# Fitting a helical minibinder to a Spo0A homolog

A binder for this site has to cover greasy side chains spread across helices, a strand and loops, while accommodating the charged groups and exposed backbone between them. Burying nonpolar surface is generally favorable, but burying a polar group without a partner is costly. The target is the stage 0 sporulation protein A homolog from Clostridium, and the binder is a 73-residue, three-helix miniprotein.

Target sequence: MDAIERVMNNVKILYVEDEAITQIIVKKILKKISGKLYIAENGQEGFELFKVYRPDIVITDLRMPIMNGIDMIKKIRDYDQECGIIINTEVDDIEYIIKSVDIGIDKYLVKPIEKEEIIEAIKNVLKKVIKRKNDKGSLCELVNFSKEHKLKITEEIKTKISFLVKKYTRKGPKDVQVFWGGSTIEINTYDILTPMEKAVIKNNNNVALIEYYREVFYEQVSQEFNNLISEVIGFTVEISQININVIENMERIIMKLNLNNMFK

Starting binder: SNPFGFEISRREGESDEEKLTRIQLGAFESDDPDAFRRWALRELAEAGVPRAHLDFINSRLIMMAFMKEVLDS

Here is the predicted structure of the unmutated complex.
């Protein structure tokens, strides 16, 4: 009945917890209320799952091996300012909690977790996420109003991006992920560097050179890029942001809809 | 006719963004946002708005109805 409860079936949750018994208990609760649940045992694994699945809510412990929760949250916020972040931790972490306010968390929960407490926290944080996504024009993806059509177009976009990049560099990406906002499209390509570029960056001093070179490339082909994607989706779109990460062999291209002539 | 008493045609001097905003507000303020949405899309389709643009407007009006429910709860 509640609008929040109706959208819960579409919510993707990432749960990060290194303690096995706590993980089992909370997993049972979360599986019953989320549309999709991803589980990680440390912050590094959590961040990798975040990049692939782009969950709507992240629930994480602060103290974990390999990468702690604060460092993971900082990395997540570099990618996503909209997702909800819930800290789930011990009572004696007050000073750590104060530091966490600066990194954009939405809720703090004290262990041990009661079922009703975590459900209510998720609902309250989801309201915040919904408002943020609405303000940014990206709410449509969360509420899943046109999913089947977007999936078909997503596969065409992957094909067109691969074709365009191969046309100029002879090396296409190994993988392409497309994320739909309400008025934006985020295209992430993986393993896209040519053998020559990989050889050049073996010297870390050359990383910035290759990043700059690839930025210039996308600027030069931007009109062709825009036209190809616009044809697929039937609406004019333009590149608004390009992020090149040569070290991770990943590129992120954000396109936005051009509203001119919308009613023609 | 016009069961919502809403001006669906472009007003003189109205930009596309202004028209989109006005239609979104119409849905948000409607007693039945879903009925408003279906009516508005039919009128816009009849006026020749392309299918991809109707899909975008549909998503925006669905978001308006959803946000109204969230704010009312």
């Amino acid at each position: 009945m509640d609008a929040i409860e109706r959208v819960m079936n579409n919510v993707k949750i990432l749960y990060v917890e290194d303690e096995a018994i706590t993980q089992i208990i909370v997993k049972k609760i979360l599986k019953k209320i989320s549309g999709k649940l991803y589980i990680a045992e440390n912050g590094q694994e959590g961040f990798e799952l975040f990049k692939v699945y782009r969950p709507d809510i992240v629930i994480t412990d602060l103290r974990m091996p390999i990468m702690n929760g604060i460092d993971m949250i900082k990395k997540i916020r570099d990618y996503d300012q909209e997702c909800g972040i819930i800290i789930n931790t011990e009572v004696d972490d007050i000073e750590y909690i104060i530091k966490s306010v600066d990194i954009g968390i939405d809720k703090y929960l004290v262990k041990p977790i009661e079922k009703e407490e975590i459900i209510e926290a998720i609902k309250n944080v989801l309201k915040k996420v919904i408002k943020r996504k609405n303000d940014k024009g990206s709410l449509c993806e969360l509420v899943n109003f046109s999913k089947e059509h977007k999936l078909k177009i997503t596969e065409e976009i992957k094909t067109k991006i691969s074709f365009l990049v191969k046309k100029y560099t002879r090396k296409g990406p190994k993988d392409v992920q497309v994320f739909w906002g309400g008025s934006t499209i985020e295209i992430n390509t993986y393993d896209i560097l040519t053998p020559m570029e990989k050889a050049v960056i073996k010297n870390n001093n050359n990383v910035a050179l290759i990043e700059y070179y690839r930025e210039v490339f996308y600027e030069q082909v931007s009109q062709e890029f825009n036209n190809l994607i616009s044809e697929v989706i039937g609406f004019t779109v333009e590149i608004s942001q390009i992020n090149i990460n040569v070290i991770e062999n990943m590129e992120r291209i954000i396109m936005k809809l051009n509203l001119n002539n919308m009613f023609k | 006719s016009n069961p919502f008493g809403f001006e669906i045609s472009r007003r003189e001097g109205e930009s596309d963004e202004e028209k989109l905003t006005r239609i979104q507000l119409g849905a948000f303020e409607s007693d039945d946002p879903d009925a408003f949405r279906r009516w508005a899309l039919r009128e816009l389709a009849e006026a020749g708005v392309p299918r991809a643009h109707l899909d975008f407007i549909n998503s925006r009006l669905i978001m308006m109805a959803f946000m109204k429910e969230v704010l009312d709860s």

All structures here are predicted, and each verdict on binding is computed from the modelled interface rather than measured. Every candidate adds one mutation to the current lead, initially the starting binder, and is compared with it.

## K19->F

K19->F is predicted to weaken binding. The binder's K19, in helix 1, rests against target F263. An aromatic neighbor might seem to suit that ring, but the candidate yields no reliable pose, so contacts cannot explain the loss. Lysine stays.

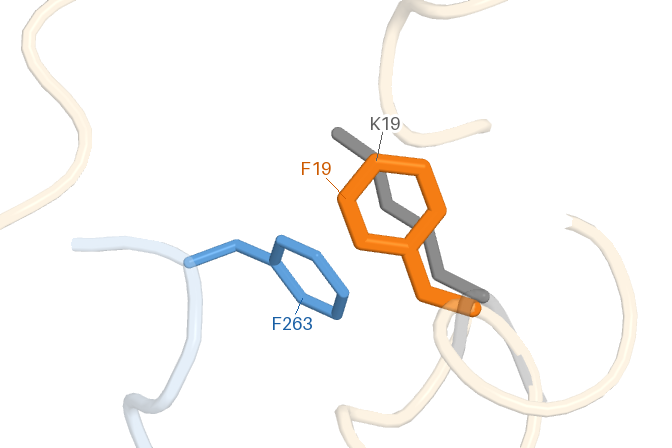
K19->F laid onto the earlier design's pose near target F263, with the old side chain gray, the new one orange and target residues blue. Dashes in these pictures mark polar contacts in a single prediction; the discussion ignores those that don't recur across predictions.

## F66->D

F66->D is predicted to strengthen binding, and this candidate becomes the current lead. In helix 3, phenylalanine touches target A3, I130 and V143. Aspartate keeps A3 and forms a salt bridge with target R6, while binder Q24 and L25 newly reach target C140. Pairing with the arginine probably helps, although the wider interface also rearranges.

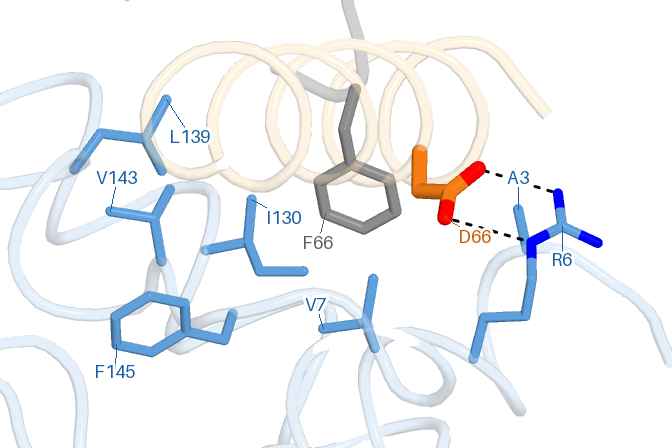
F66->D with target A3, R6, I130 and V143 among the residues drawn.

## M63->F

One turn back along helix 3, M63->F is predicted to strengthen binding. Methionine lies against target V7, N10, L142, V143 and N144, and phenylalanine retains all but L142. Helix 1 also gains contacts with target L139, C140 and V143. A rigid ring may seat this region better than a flexible chain does. The mutation is carried forward.

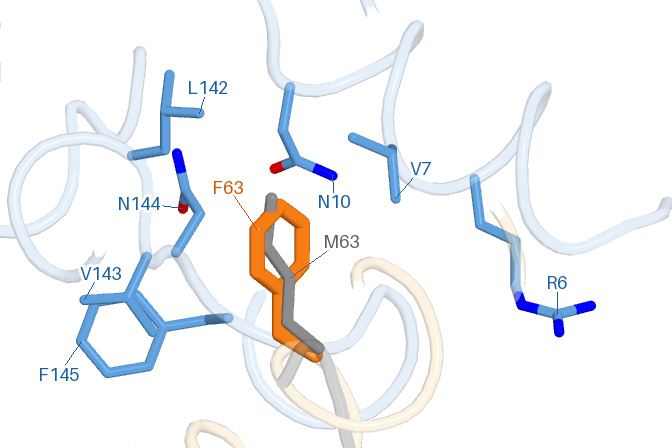
M63->F beside target V7, N10, L142, V143 and N144.

## T21->R

Predicted binding is essentially unchanged by T21->R. Both side chains touch target C140 from helix 1, and arginine finds no charged partner on the target. The position seems tolerant of extra length, but the current lead keeps threonine.

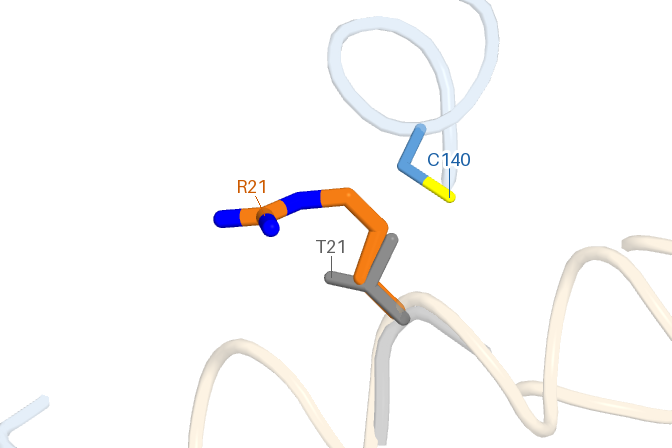
T21->R next to target C140.

## F28->Y

F28->Y is predicted to weaken binding and is set aside. The phenylalanine, in helix 1, meets target I130, N134 and L139. Tyrosine loses I130, and binder Q24 and L25 lose target V143 and L139, respectively. The added hydroxyl may nudge the helix out of place, a cost that a salt bridge gained between binder E69 and target R6 evidently does not repay.

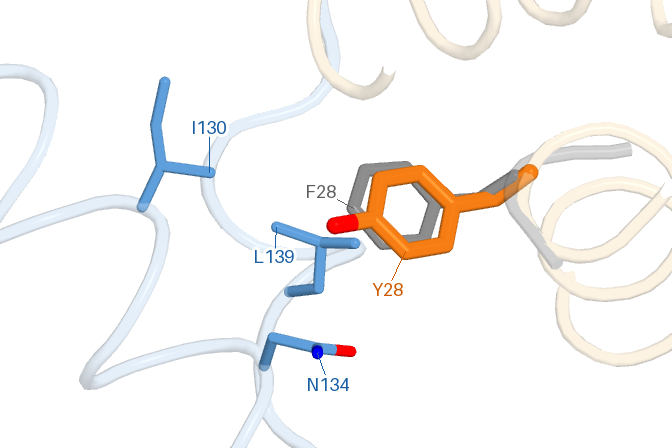
F28->Y near target I130, N134 and L139.

## M67->L

M67->L leaves predicted binding about where it was. From helix 3, methionine reaches target V7, I130, L139, L142 and V143, whereas the shorter leucine keeps only the first three. Either nonpolar side chain appears adequate for this greasy patch, and methionine remains.

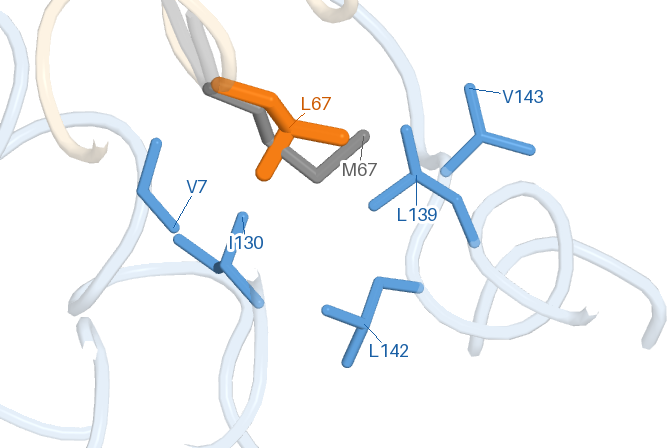
M67->L among target V7, I130, L139, L142 and V143.

## L71->P

L71->P is predicted to weaken binding severely. Near the end of helix 3, leucine leans on target I130 and K131. The proline candidate has no dependable pose to inspect and is discarded. Proline lacks the backbone NH that a helix uses for hydrogen bonding, so local distortion is a plausible cause.

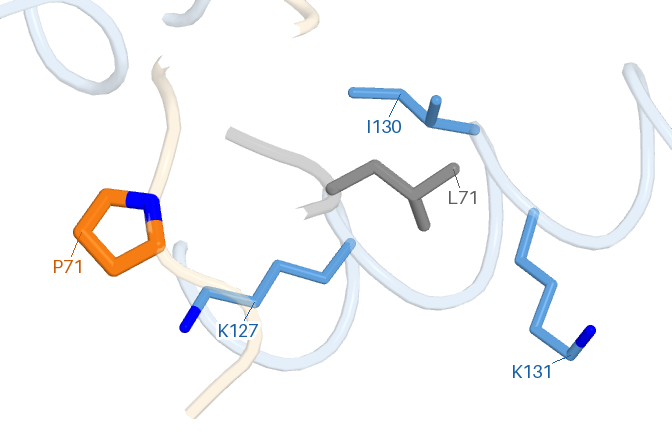
L71->P laid onto the earlier design's pose beside target K127, I130 and K131.

## L71->V

With L71->V, predicted binding hardly moves. Valine preserves the contacts with target I130 and K131, although binder Q24 loses target V143. Since a smaller side chain suffices, proline's problem is more likely its backbone than its size. The current lead retains leucine.

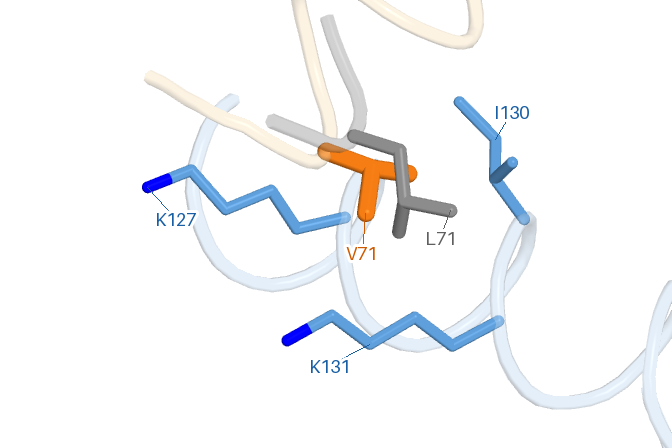
L71->V beside target K127, I130 and K131.

## E69->Q

E69->Q makes no appreciable difference to predicted binding and is not adopted. In the current lead this helix 3 glutamate touches only target A3, as does glutamine, so its charge appears dispensable. Elsewhere, new hydrogen bonds from binder S59 and R60 accompany lost contacts at binder T21, Q24 and F56, and the changes may cancel.

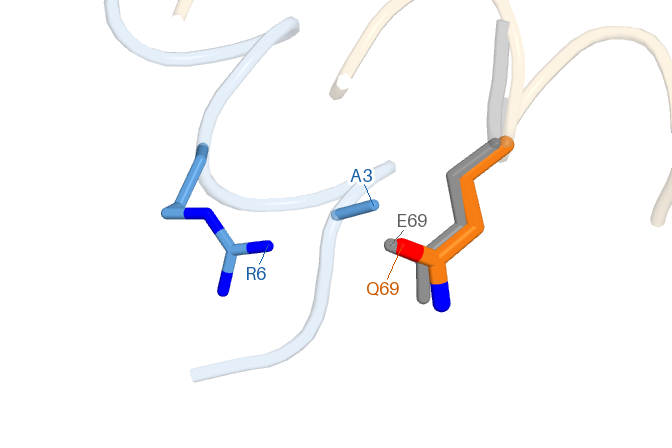
E69->Q near target A3 and R6.

## V70->W

A large weakening of binding is predicted for V70->W. Valine, in helix 3, nestles among target A3, I4, V7, K127 and I130. Tryptophan gives up A3 and V7 and extends toward target K123 and L126, while binder Q24, F28 and R60 each lose a contact. The indole is probably too bulky for this recess, so valine stays.

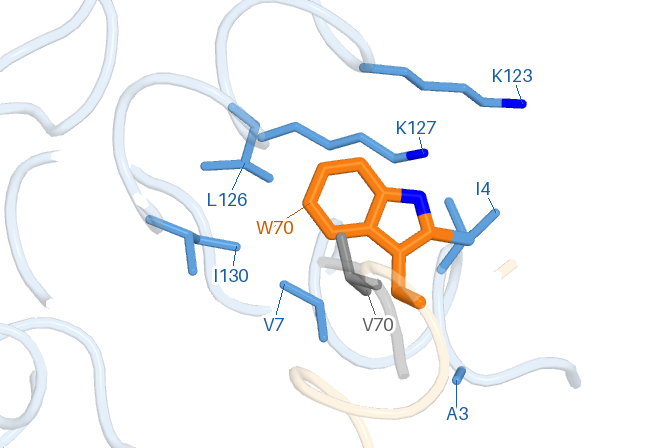
V70->W among target A3, I4, V7, K123, L126, K127 and I130.

## A47->G

A47->G is predicted to weaken binding. Neither residue at this helix 2 position makes a lasting contact with the target, so the interface offers no direct explanation. Glycine favors helices less than alanine does and may loosen the binder's fold. Alanine is kept.

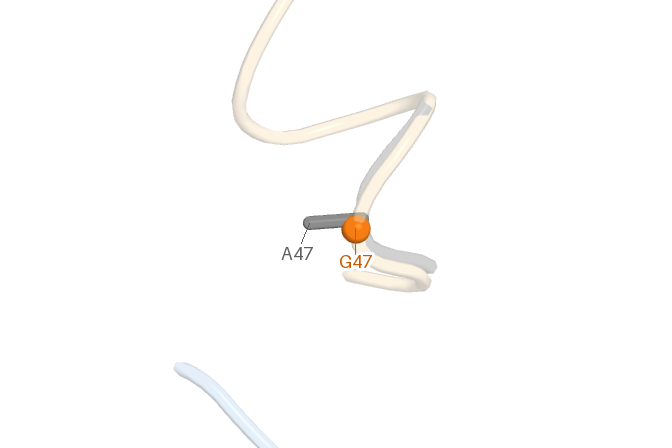
A47->G, with no target residue close enough to be drawn.

## F28->L

F28->L is predicted to weaken binding, leaving the current lead unchanged. Of phenylalanine's target partners, I130, N134 and L139, leucine retains only L139. Binder T21, Q24 and L25 each lose a contact too. As with tyrosine, disturbed seating of helix 1 may matter more than the contacts gained along helix 3.

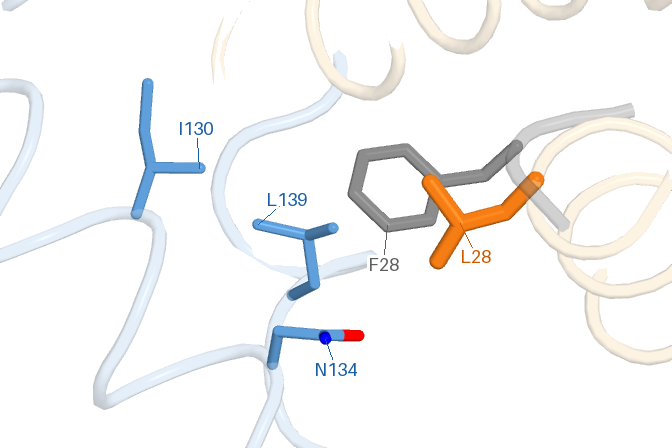
F28->L near target I130, N134 and L139.

## S59->T

The small change S59->T is predicted to weaken binding. This helix 3 serine hydrogen-bonds to both the backbone and side chain of target S146 while touching target F145 and H149. Threonine keeps the latter two contacts but loses both hydrogen bonds. Its extra methyl group probably prevents the hydroxyl from aiming properly, and serine is retained.

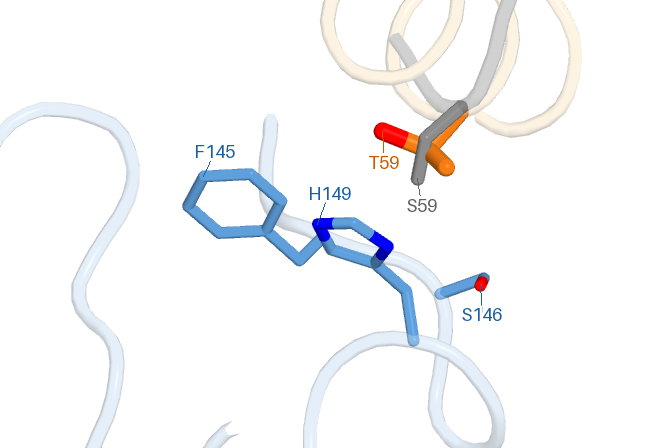
S59->T beside target F145, S146 and H149.

## L20->K

L20->K is predicted to weaken binding sharply and is dropped. Leucine sits in helix 1 against target L259 and F263, while lysine touches only target M262. Binder D16 also loses its hydrogen bond to the M262 backbone and its contact with F263. A charge in this hydrophobic cluster likely disrupts the surrounding grip.

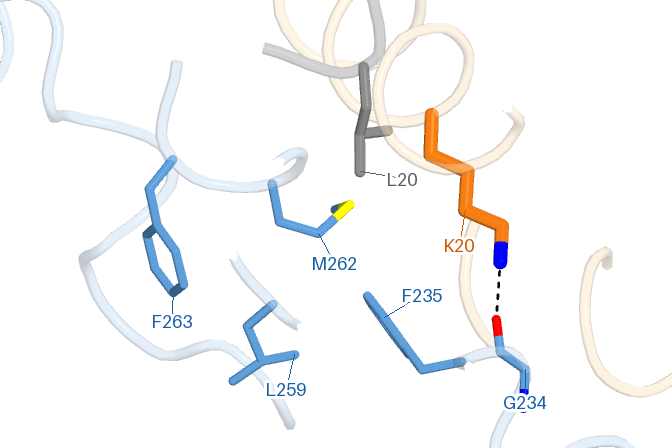
L20->K near target L259, M262 and F263.

## F28->T

F28->T is predicted to strengthen binding, giving a new current lead. Phenylalanine's contacts with target I130, N134 and L139 shrink to a glancing touch on L139. Binder L71 gains target N134, but helix 3 loses other contacts, so the contacts alone do not explain the improvement. Unlike tyrosine and leucine, threonine preserves the contacts of binder Q24 and L25, perhaps freeing space without unseating helix 1.

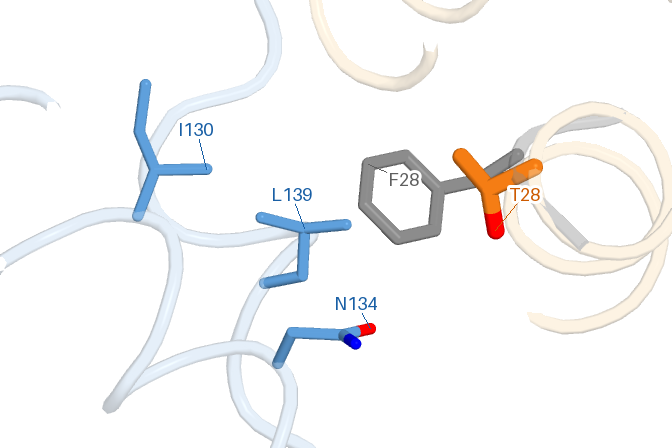
F28->T near target I130, N134 and L139.

## E69->D

For E69->D, the prediction is weaker binding. The shorter aspartate only grazes target A3, and binder L20 and Q24 lose target L259 and V143, respectively. Because glutamine is tolerated here, reach or helix-forming tendency probably matters more than charge. Glutamate stays.

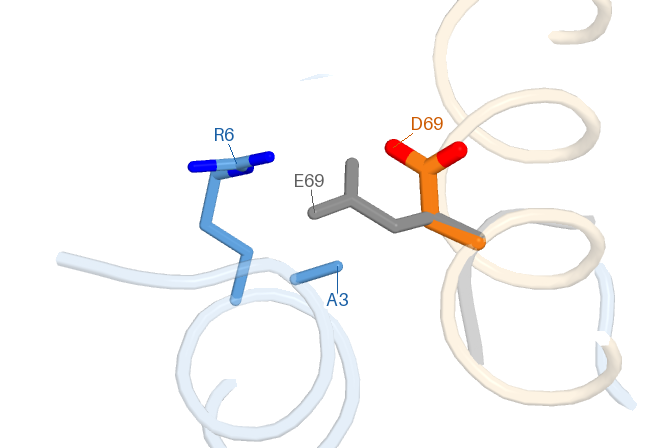
E69->D near target A3 and R6.

## L25->R

L25->R is predicted to weaken binding and is not carried forward. Leucine covers target L139 and C140 from helix 1. Arginine exchanges both contacts for a hydrogen bond to the backbone of target G137, apparently poor compensation for the lost nonpolar packing.

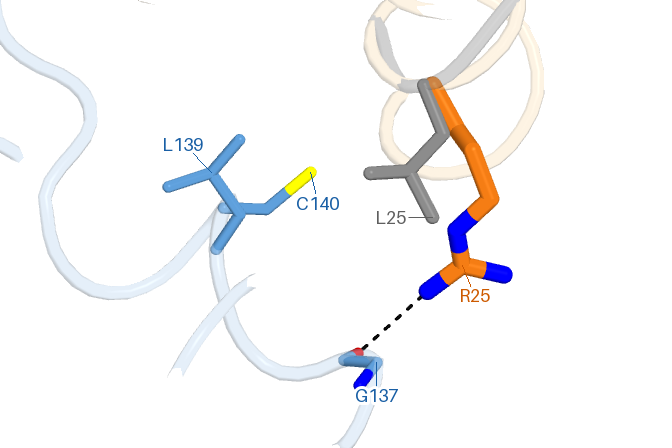
L25->R beside target G137, L139 and C140.

## R60->K

Although it conserves charge, R60->K is predicted to weaken binding greatly. The helix 3 arginine lies along target V143 and F145 and hydrogen-bonds to the backbone of target G182. Lysine loses F145 and G182, bonding to the V143 backbone instead, and binder L20, T21 and Q24 each lose a contact. Arginine's longer reach and flat guanidinium group seem to be what matter, and it is retained.

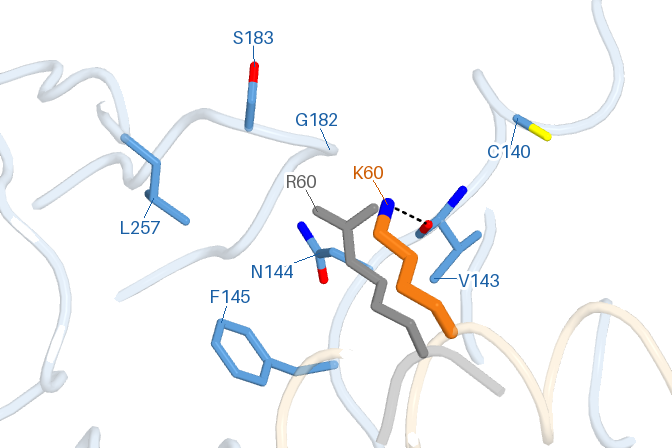
R60->K with target V143, F145 and G182 among the residues drawn.

## The final design

The best design combines F66->D, M63->F and F28->T. It has a confidently modelled interface and is predicted to bind far more strongly than the starting binder.

Final binder: SNPFGFEISRREGESDEEKLTRIQLGATESDDPDAFRRWALRELAEAGVPRAHLDFINSRLIFMADMKEVLDS

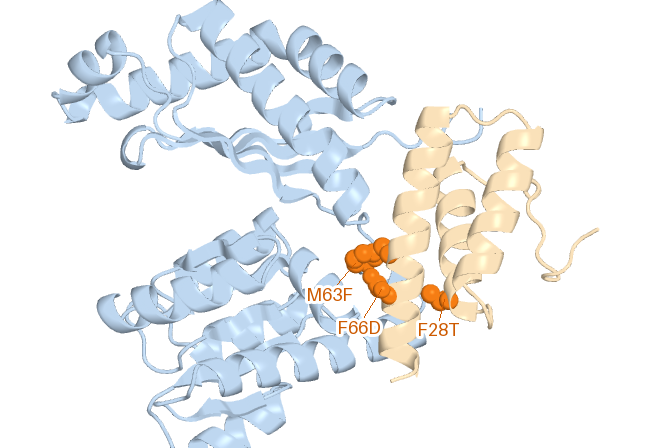
The whole final complex, with the target pale blue, the binder pale orange and the side chains that differ from the start as orange spheres.

## What this target wants from a binder

The predictions favor nonpolar coverage of two regions. Binder L20, F56 and I57 surround the target's L259, M262 and F263, with binder D16 and H53 hydrogen-bonding to the nearby backbone; of these, only L20 is tested by mutation. In the other region, the models favor binder L25 against target L139 and C140, an aromatic ring at binder position 63 beside target V7 and V143, and a compact valine at binder position 70. Binder positions 67 and 71 each accept a smaller aliphatic side chain.

The favored polar contacts are specific: binder S59 with target S146, binder R60 with the target G182 backbone, and binder D66 with target R6. On the binder, threonine does best among the residues tried at 28, while 69 accepts glutamate or glutamine and 21 accepts threonine or arginine.

The predictions argue against positive charge at binder positions 20 and 25, phenylalanine at 19, tyrosine or leucine at 28, tryptophan at 70, and helix-disfavoring glycine at 47 or proline at 71. They also disfavor the seemingly conservative S59->T, R60->K and E69->D, where exact shape and reach appear to count for more than chemical resemblance.